Biochemist: The target is a protein-tyrosine-phosphatase from Betaproteobacteria, possibly just one domain, and the binder is a nanobody. Both are numbered sequentially, without an antibody scheme.

Target: MEKGKELKVCVVCTGNICRSPTGEAVLNKKAKQRGLQTLFSSSSAGTHAYHVGEMADTRSISAAENRGYDMTSIRAQKISETDFENFDIFLAMDFEHLKTLNKIKPASSSAEVLLFLEFSQKFSRQGVPDPYYGATDGFTTVLDMIEEGADTFLDQMYPARASM

Starting nanobody: QVQLVESGGGLVQPGRSLRLSCAASGYTGTPALMAWYRQAPGKQRELVASILSQGITAYADSVKGRFTISRDNGKNTVYLQMNSLKPEDTAVYYCNVNPKSYWGQGTQVTVSS

A model of the two together, with the target as the first chain:
């Protein structure tokens, strides 16, 4: 296990009830599976306060649970300026979130702002679509994309722990 | 057109150093990630080191402590300082940038007595 600084990541979508809490749960579980518990952690937040304090959407929870991810303790929160001091990397679920993060990031912050799928070849130059108003299989499609994004991100940042 | 031009490879003795550079000309904006990969004969290409636009780095275990990646965002150029070179470091070294995953042509590094 390499000794080093913990990388702190914040996954961001609009309401922090569908996409970004799924990203948090998937990243944390995949990092644990790779032995990265002391080197990596993720949280999630929304660009808006619509759902602050709420649990994740039950459809997201159900899709994630079917694949062994536990989202039940995650509560929605809104991103704050102090988060740009506390996190090293922000992973935006789509291009609108990317634009918002770049707009609100203080000039004094050296935090990285990336798309969640930044390193995916399979979903190159894509955002993770919002499943909220769609059919139930949209939540499975989003989860597939989030698993791909999480694996490619962790492979890039921890090449000694690349998934096998 | 985006062009990645590597330089700095060569033949060196074990224990010596080399410095690779790669300029990403024609790339619109600042690449989110710049990276070095290597491929030894008969082996798969492997990630050596990468660096994000604000300076967060990652290294393969085999090079950590010996290699240092850096970048100049004003020139869209990435560097690899390779110290304490070993015969196992012999490979073609490739520059890579994201997004769009552009690749350079590669530069040969040979470490042999």
């Amino acid at each position: 296990m390499e000794k080093g600084k913990e990388l702190k990541v914040c996954v961001v979508c609009t309401g922090n009830i569908c996409r970004s809490p799924t990203g948090e749960a998937v990243l944390n579980k995949k990092a644990k599976q790779r032995g990265l518990q002391t080197l990596f952690s993720s949280s999630s937040a929304g660009t808006h306060a619509y759902h602050v304090g709420e649990m994740a959407d039950t459809r997201s929870i159900s899709a994630a649970e079917n694949r062994g991810y536990d989202m039940t303790s995650i509560r929605a929160q809104k991103i704050s300026e102090t988060d740009f001091e506390n996190f090293d990397i922000f992973l935006a679920m789509d291009f609108e979130h990317l634009k918002t993060l770049n707009k609100i990031k203080p000039a004094s912050s050296s935090a990285e702002v990336l798309l969640f799928l930044e390193f995916s070849q399979k979903f190159s130059r894509q955002g993770v679509p919002d499943p909220y108003y769609g059919a139930t299989d949209g939540f499975t499609t989003v989860l597939d994309m989030i698993e791909e994004g999480a694996d490619t991100f962790l492979d890039q940042m921890y090449p000694a722990r690349a998934s096998m | 057109q985006v062009q990645l031009v590597e330089s700095g490879g060569g033949l060196v003795q074990p224990g010596r150093s080399l410095r690779l550079s790669c300029a990403a000309s024609g790339y619109t904006g600042t690449p989110a990630l710049m990276a070095w990969y290597r491929q030894a004969p008969g082996k798969q290409r492997e990630l050596v080191a990468s660096i994000l636009s604000q300076g967060i780095t990652a290294y393969a275990d085999s090079v950590k402590g010996r290699f240092t990646i850096s970048r100049d965002n004003g020139k869209n150029t990435v560097y690899l300082q390779m110290n304490s070179l070993k015969p196992e470091d012999t490979a073609v070294y490739y520059c890579n940038v994201n997004p769009k995953s552009y690749w350079g042509q590669g530069t040969q590094v040979t470490v042999s007595s």

Where is the site?

Structural biologist: It spans the target's strand residues Ile89, Glu112 and Leu114, the loop around Phe119, and helical Gln156 and Met157, with Pro159 just beyond. Every structure and binding outcome here is predicted, with nothing measured.

Biochemist: What does Tyr59Phe+Pro99Asn do to the nanobody?

Structural biologist: The calculation favors it, making it the baseline. In CDR3, Pro99 only grazes target Glu118, whereas Asn99 rests against Phe119 and hydrogen-bonds to the Phe119 backbone, Gln121 and Gln156. Binder Tyr37 and Ser50 also form new bonds with Gln156. CDR2 position 59 skims target Pro159 either way. Asparagine's hydrogen bonds plausibly explain the gain, though the substitutions come together.

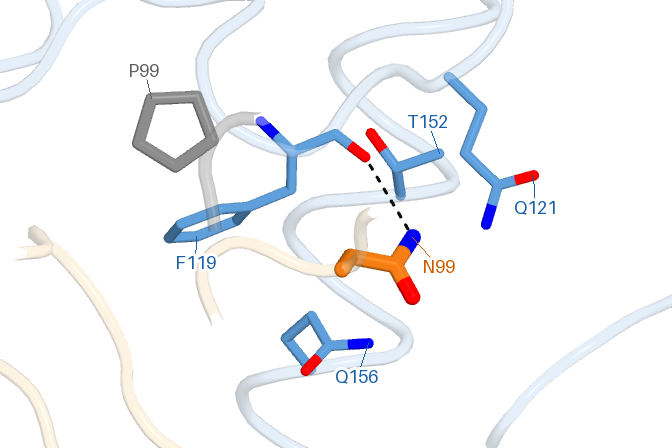
Pro99Asn near target Phe119, Gln121 and Gln156, with the old binder overlaid on the new pose, the old side chain gray, the new orange and target residues blue. Throughout, dashed lines are the polar contacts of just the one model drawn; the text follows the consensus of the predictions, so the two can differ.

Biochemist: And Leu52Ile, in CDR2?

Structural biologist: It is strongly disfavored. Leu52 touches target Glu112 and Met157; isoleucine trades Met157 for Ile89, and binder Gly55 and Ile56 lose their Glu112 contacts. Branching nearer the backbone may crowd the loop.

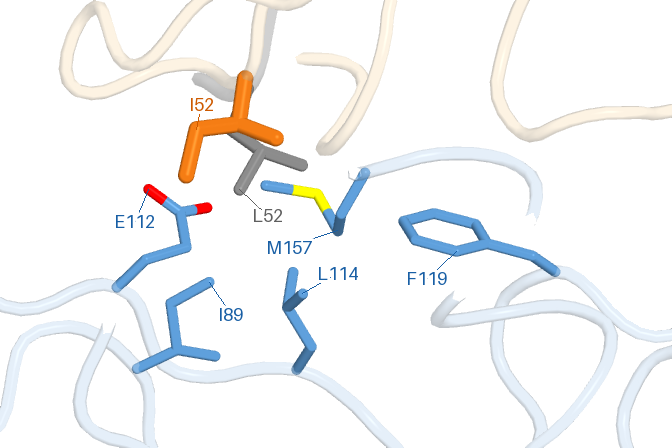
Leu52Ile amid target Ile89, Glu112 and Met157.

Biochemist: What about Gln54Glu+Ala58Asn, in the same loop?

Structural biologist: The calculation heavily disfavors the pair, and the nanobody cannot be placed reliably. Gln54 lies against target Ser110 and Glu112, where an acid could be repelled. Ala58 meets Met157 and Pro159, nonpolar neighbors that may not suit asparagine. Either could be responsible.

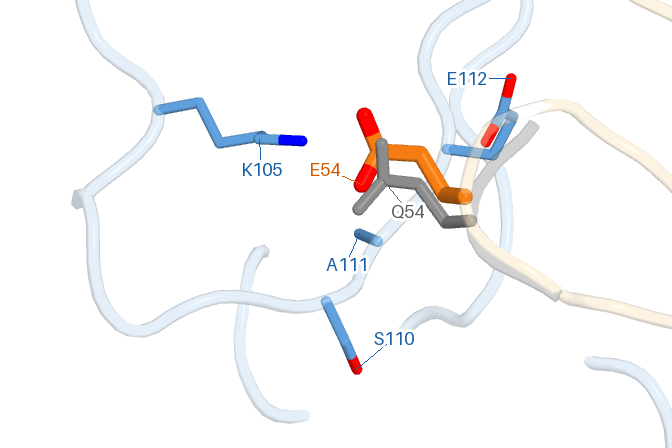
Gln54Glu beside target Ser110 and Glu112.

Biochemist: How does Leu52Gly+Lys100Arg fare?

Structural biologist: It is sharply disfavored, with no dependable binding mode. Glycine removes the side chain touching target Met157. In CDR3, Lys100 hydrogen-bonds to target Ser124 and the backbones of Glu118 and Ser120, an arrangement that bulkier arginine might not reproduce. The effects are inseparable here.

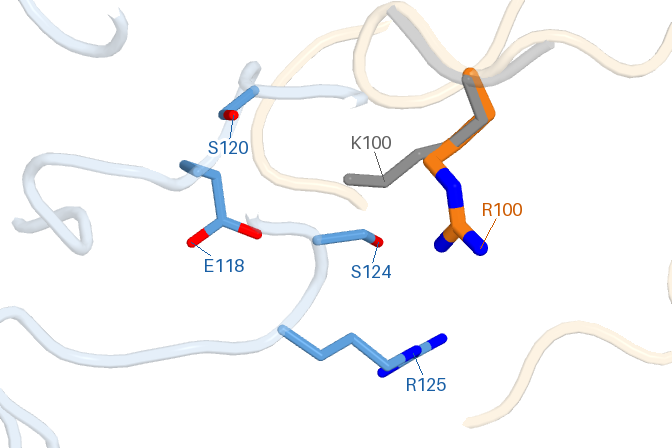
Lys100Arg, overlaid on the earlier pose, near target Glu118, Ser120 and Ser124.

Biochemist: Gly55Tyr+Phe59Ile?

Structural biologist: This variant is also strongly disfavored. Binder Gly55 bonds through its backbone to target Glu112; tyrosine makes no lasting contact, and neighboring Gln54 loses Glu112 too. Ile59 brushes Pro159 as phenylalanine does. I suspect the turn needs glycine's flexibility, but neither substitution appears alone.

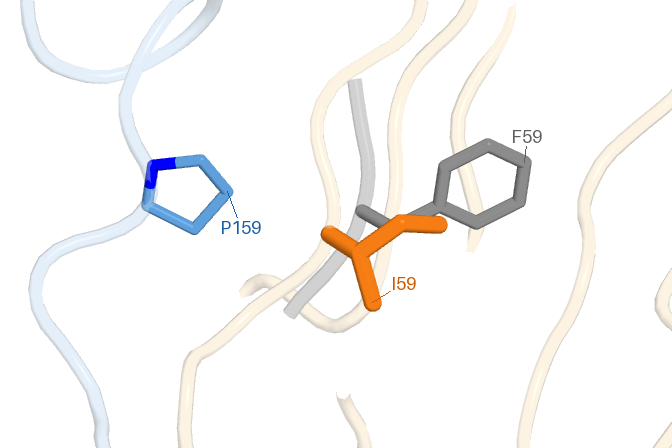
Phe59Ile next to target Pro159.

Biochemist: What happens with Leu33Ile+Thr57Val?

Structural biologist: The calculation disfavors it by a wide margin. CDR1 position 33 still meets target Phe119 and Gln156, but binder Tyr37, Leu47 and Ser50 lose contacts with Gln156. In CDR2, Val57 gives up threonine's hydrogen bonds to target Met1. Altered shape at 33 or the missing hydroxyl at 57 could each contribute.

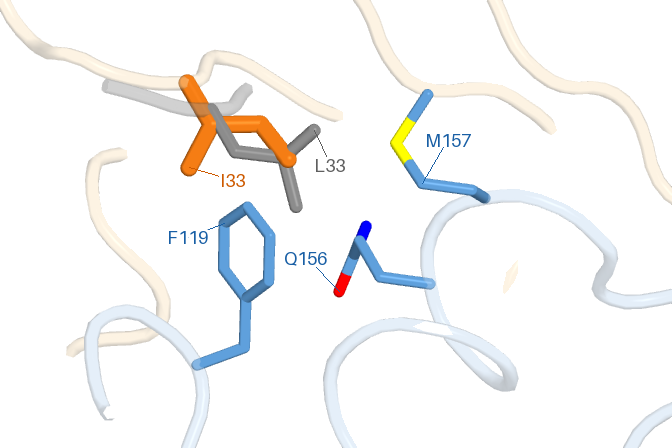
Leu33Ile by target Phe119, Gln156 and Met157.

Biochemist: And Gln54Val?

Structural biologist: It is neither favored nor disfavored, so the baseline stays. Valine loses target Ser110 but keeps the packing and backbone bond with Glu112, while binder Gly55 and Ile56 let go of that residue. Glutamine's side-chain amide seems dispensable.

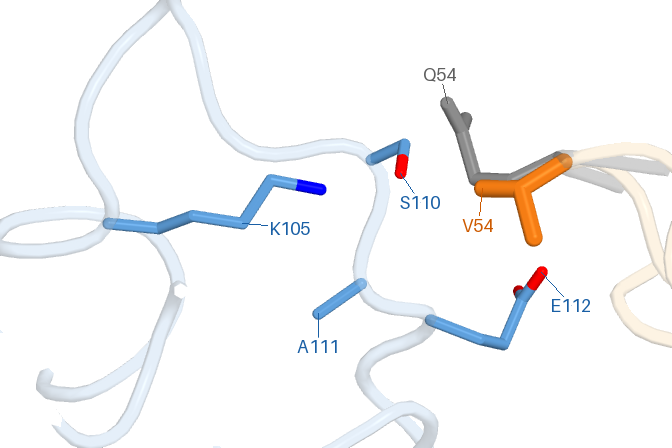
Gln54Val near target Ser110 and Glu112.

Biochemist: What about Phe59Trp+Asn99Phe?

Structural biologist: That pair is disfavored. Phe99 still lies against target Phe119 and Gln156 but makes none of asparagine's hydrogen bonds. Trp59 only skims Pro159 and Ala160, and binder Tyr37 and Leu47 lose Gln156. Lost polar contacts may matter, though tryptophan could share the cost.

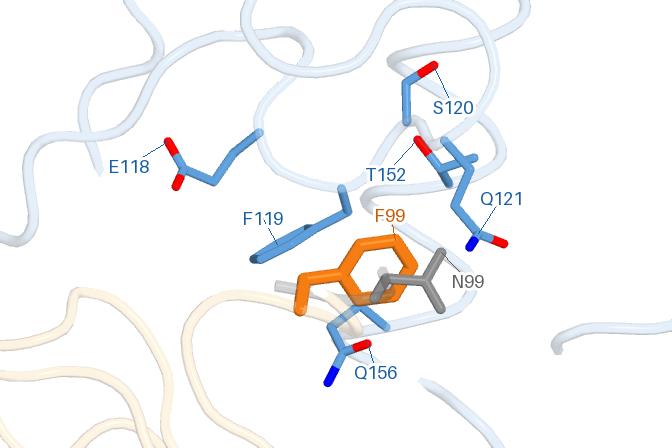
Asn99Phe among target Phe119, Gln121 and Gln156.

Biochemist: How about Ser53Asp, in CDR2?

Structural biologist: It is favored and becomes the baseline. Serine's side-chain bond to target Glu112 gives way to one from the aspartate backbone. Binder Ile56 gains a backbone bond to Glu112 and contact with Leu7, while Thr57 loses a bond to Met1. An acid beside glutamate is no obvious match, so the benefit may come from how the loop settles.

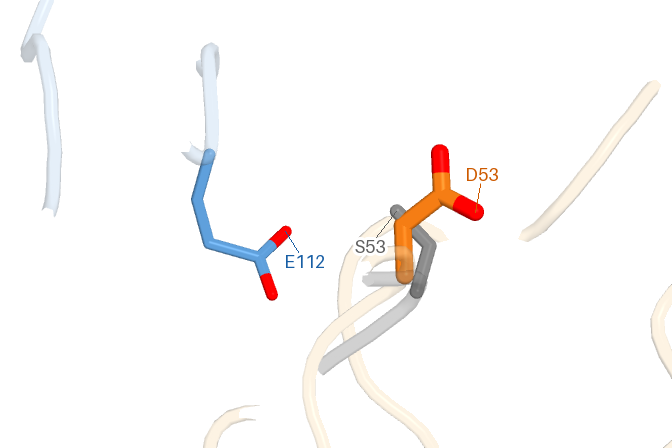
Ser53Asp beside target Glu112.

Biochemist: Ala32Gly, in CDR1?

Structural biologist: The calculation disfavors it. Alanine nestles against target Leu114 and Glu118, which glycine hardly reaches. Binder Leu52 picks up Leu114 and Phe119, apparently without making up for the missing methyl group.

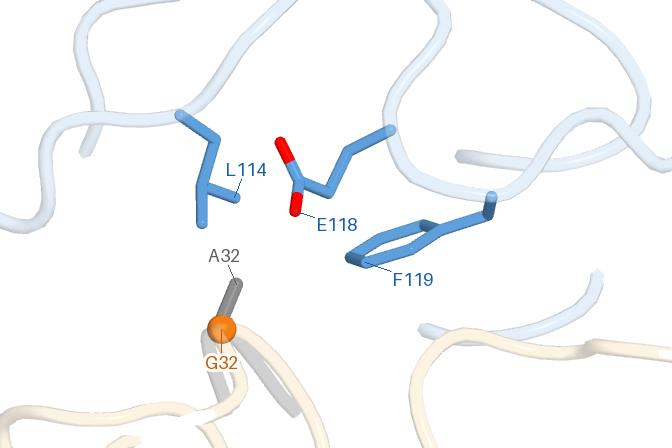
Ala32Gly near target Leu114 and Glu118.

Biochemist: What does Asn99Gly do?

Structural biologist: It too is disfavored. Its backbone bond to target Gln121 survives, but the packing and hydrogen bonds with Phe119 and Gln156 vanish. This lone substitution supports a real role for the asparagine side chain.

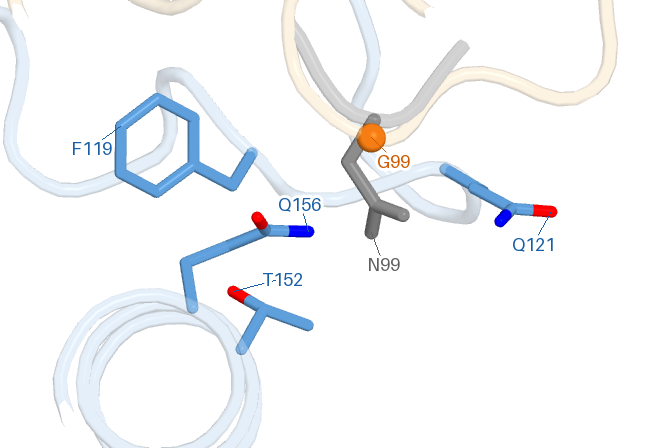
Asn99Gly facing target Phe119, Gln121 and Gln156.

Biochemist: And Gly55Arg+Asn99Glu?

Structural biologist: That is heavily disfavored, leaving no credible placement. Arginine may strain the turn where Gly55 bonds to target Glu112. Glutamate, unlike asparagine, cannot donate a side-chain hydrogen bond to the Phe119 backbone. Either or both could matter.

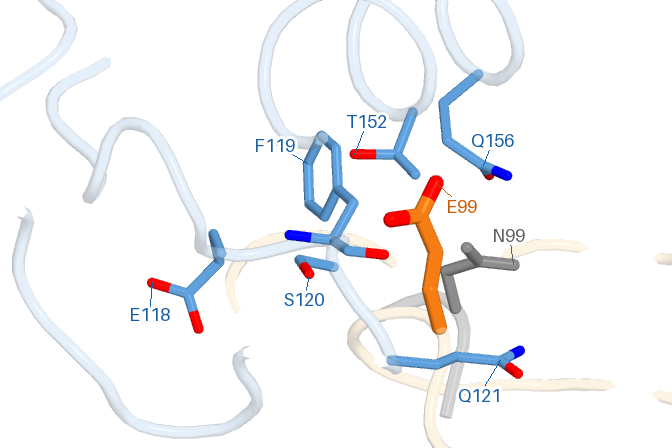
Asn99Glu, overlaid on the earlier pose, near target Phe119, Gln121 and Gln156.

Biochemist: What comes of Leu33Ala+Leu52Arg?

Structural biologist: The calculation strongly disfavors it, and the docking becomes uncertain. Alanine shortens the side chain covering target Phe119 and Gln156. Arginine might pair with Glu112, but it puts charge where Leu52 now meets Ile89 and Met157. Together they probably spoil the hydrophobic contact.

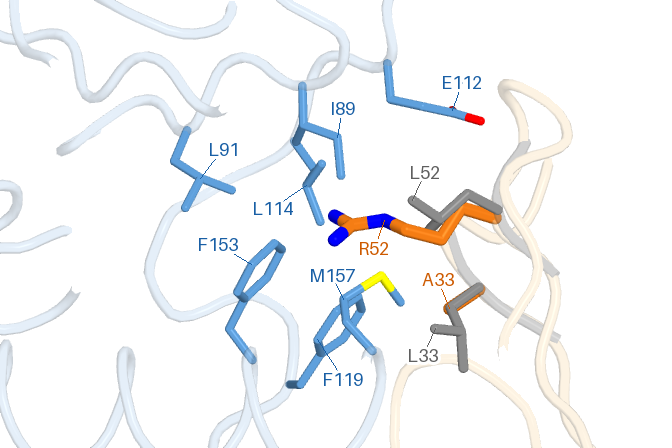
Leu33Ala+Leu52Arg, overlaid on the earlier pose, around target Ile89, Phe119 and Met157.

Biochemist: Phe59Trp+Asn98Ala?

Structural biologist: This one is disfavored. CDR3's Asn98 only brushes target Glu118 and Phe119, alanine has no persistent contact, and Trp59 stays peripheral at Pro159. As in the earlier Trp59 variant, binder Tyr37 and Leu47 lose Gln156 and Ala32 loses Glu118. That suggests tryptophan shifts the fit, without proving it.

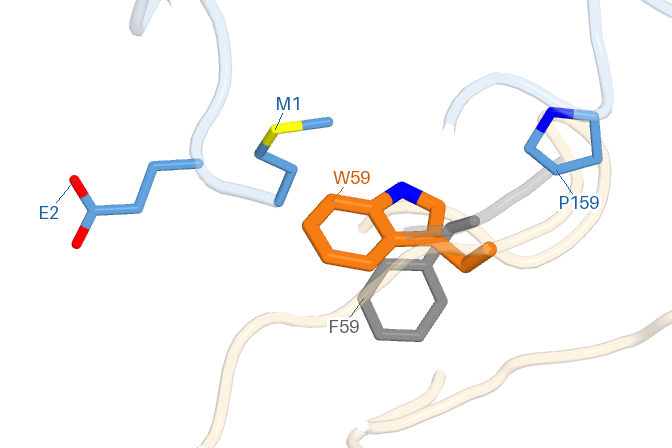
Phe59Trp near target Met1, Glu2 and Pro159.

Biochemist: And Leu52Asn+Lys100Asn?

Structural biologist: It is sharply disfavored, with no trustworthy arrangement of the complex. Asn52 brings a polar group to target Ile89 and Met157, and shorter, neutral Asn100 may miss lysine's partners at Glu118, Ser120 and Ser124. Their separate costs are unknown.

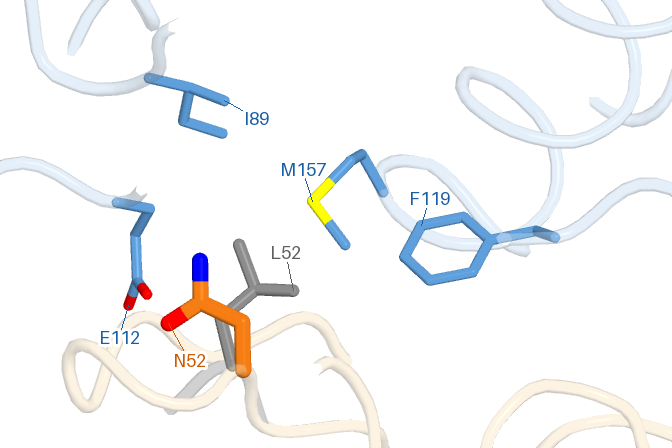
Leu52Asn, overlaid on the earlier pose, by target Ile89, Glu112 and Met157.

Biochemist: Which design comes out best overall?

Structural biologist: The one carrying Ser53Asp+Tyr59Phe+Pro99Asn, which the calculation greatly favors over the start, with a confidently predicted interface.

Final nanobody: QVQLVESGGGLVQPGRSLRLSCAASGYTGTPALMAWYRQAPGKQRELVASILDQGITAFADSVKGRFTISRDNGKNTVYLQMNSLKPEDTAVYYCNVNNKSYWGQGTQVTVSS

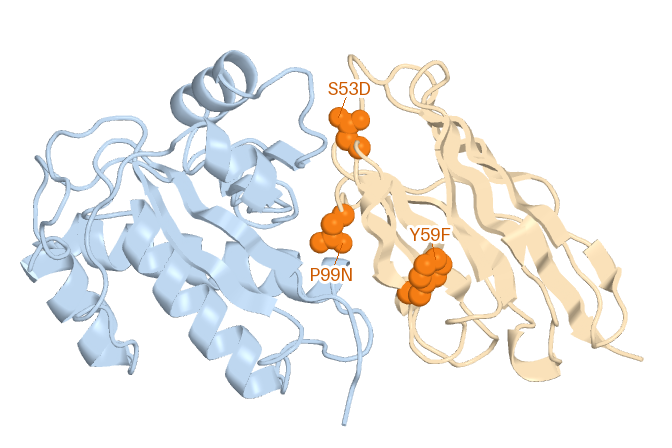
The final complex, with the target pale blue, the binder pale orange and the side chains of Ser53Asp+Tyr59Phe+Pro99Asn as orange spheres.

Biochemist: So what does this target want from a binder?

Structural biologist: The predictions favor nonpolar cover bordered by hydrogen bonds. Binder Leu52 suits target Ile89 and Met157, and Ala32 suits Leu114. Asn99 bridges Phe119 and Gln156, while framework Tyr37 and Leu47 also engage Gln156. Asp53 is favored in a CDR2 loop that holds target Glu112 through its backbone, and position 54 accepts glutamine or valine.

Binder Leu33, Gly55 and Lys100 look worth keeping, though they change only in pairs. The predictions argue against even isoleucine at 52, against glycine at 32 or 99 and, less certainly, against bulk at 55, tryptophan at 59 and anything that loosens the contacts around target Gln156.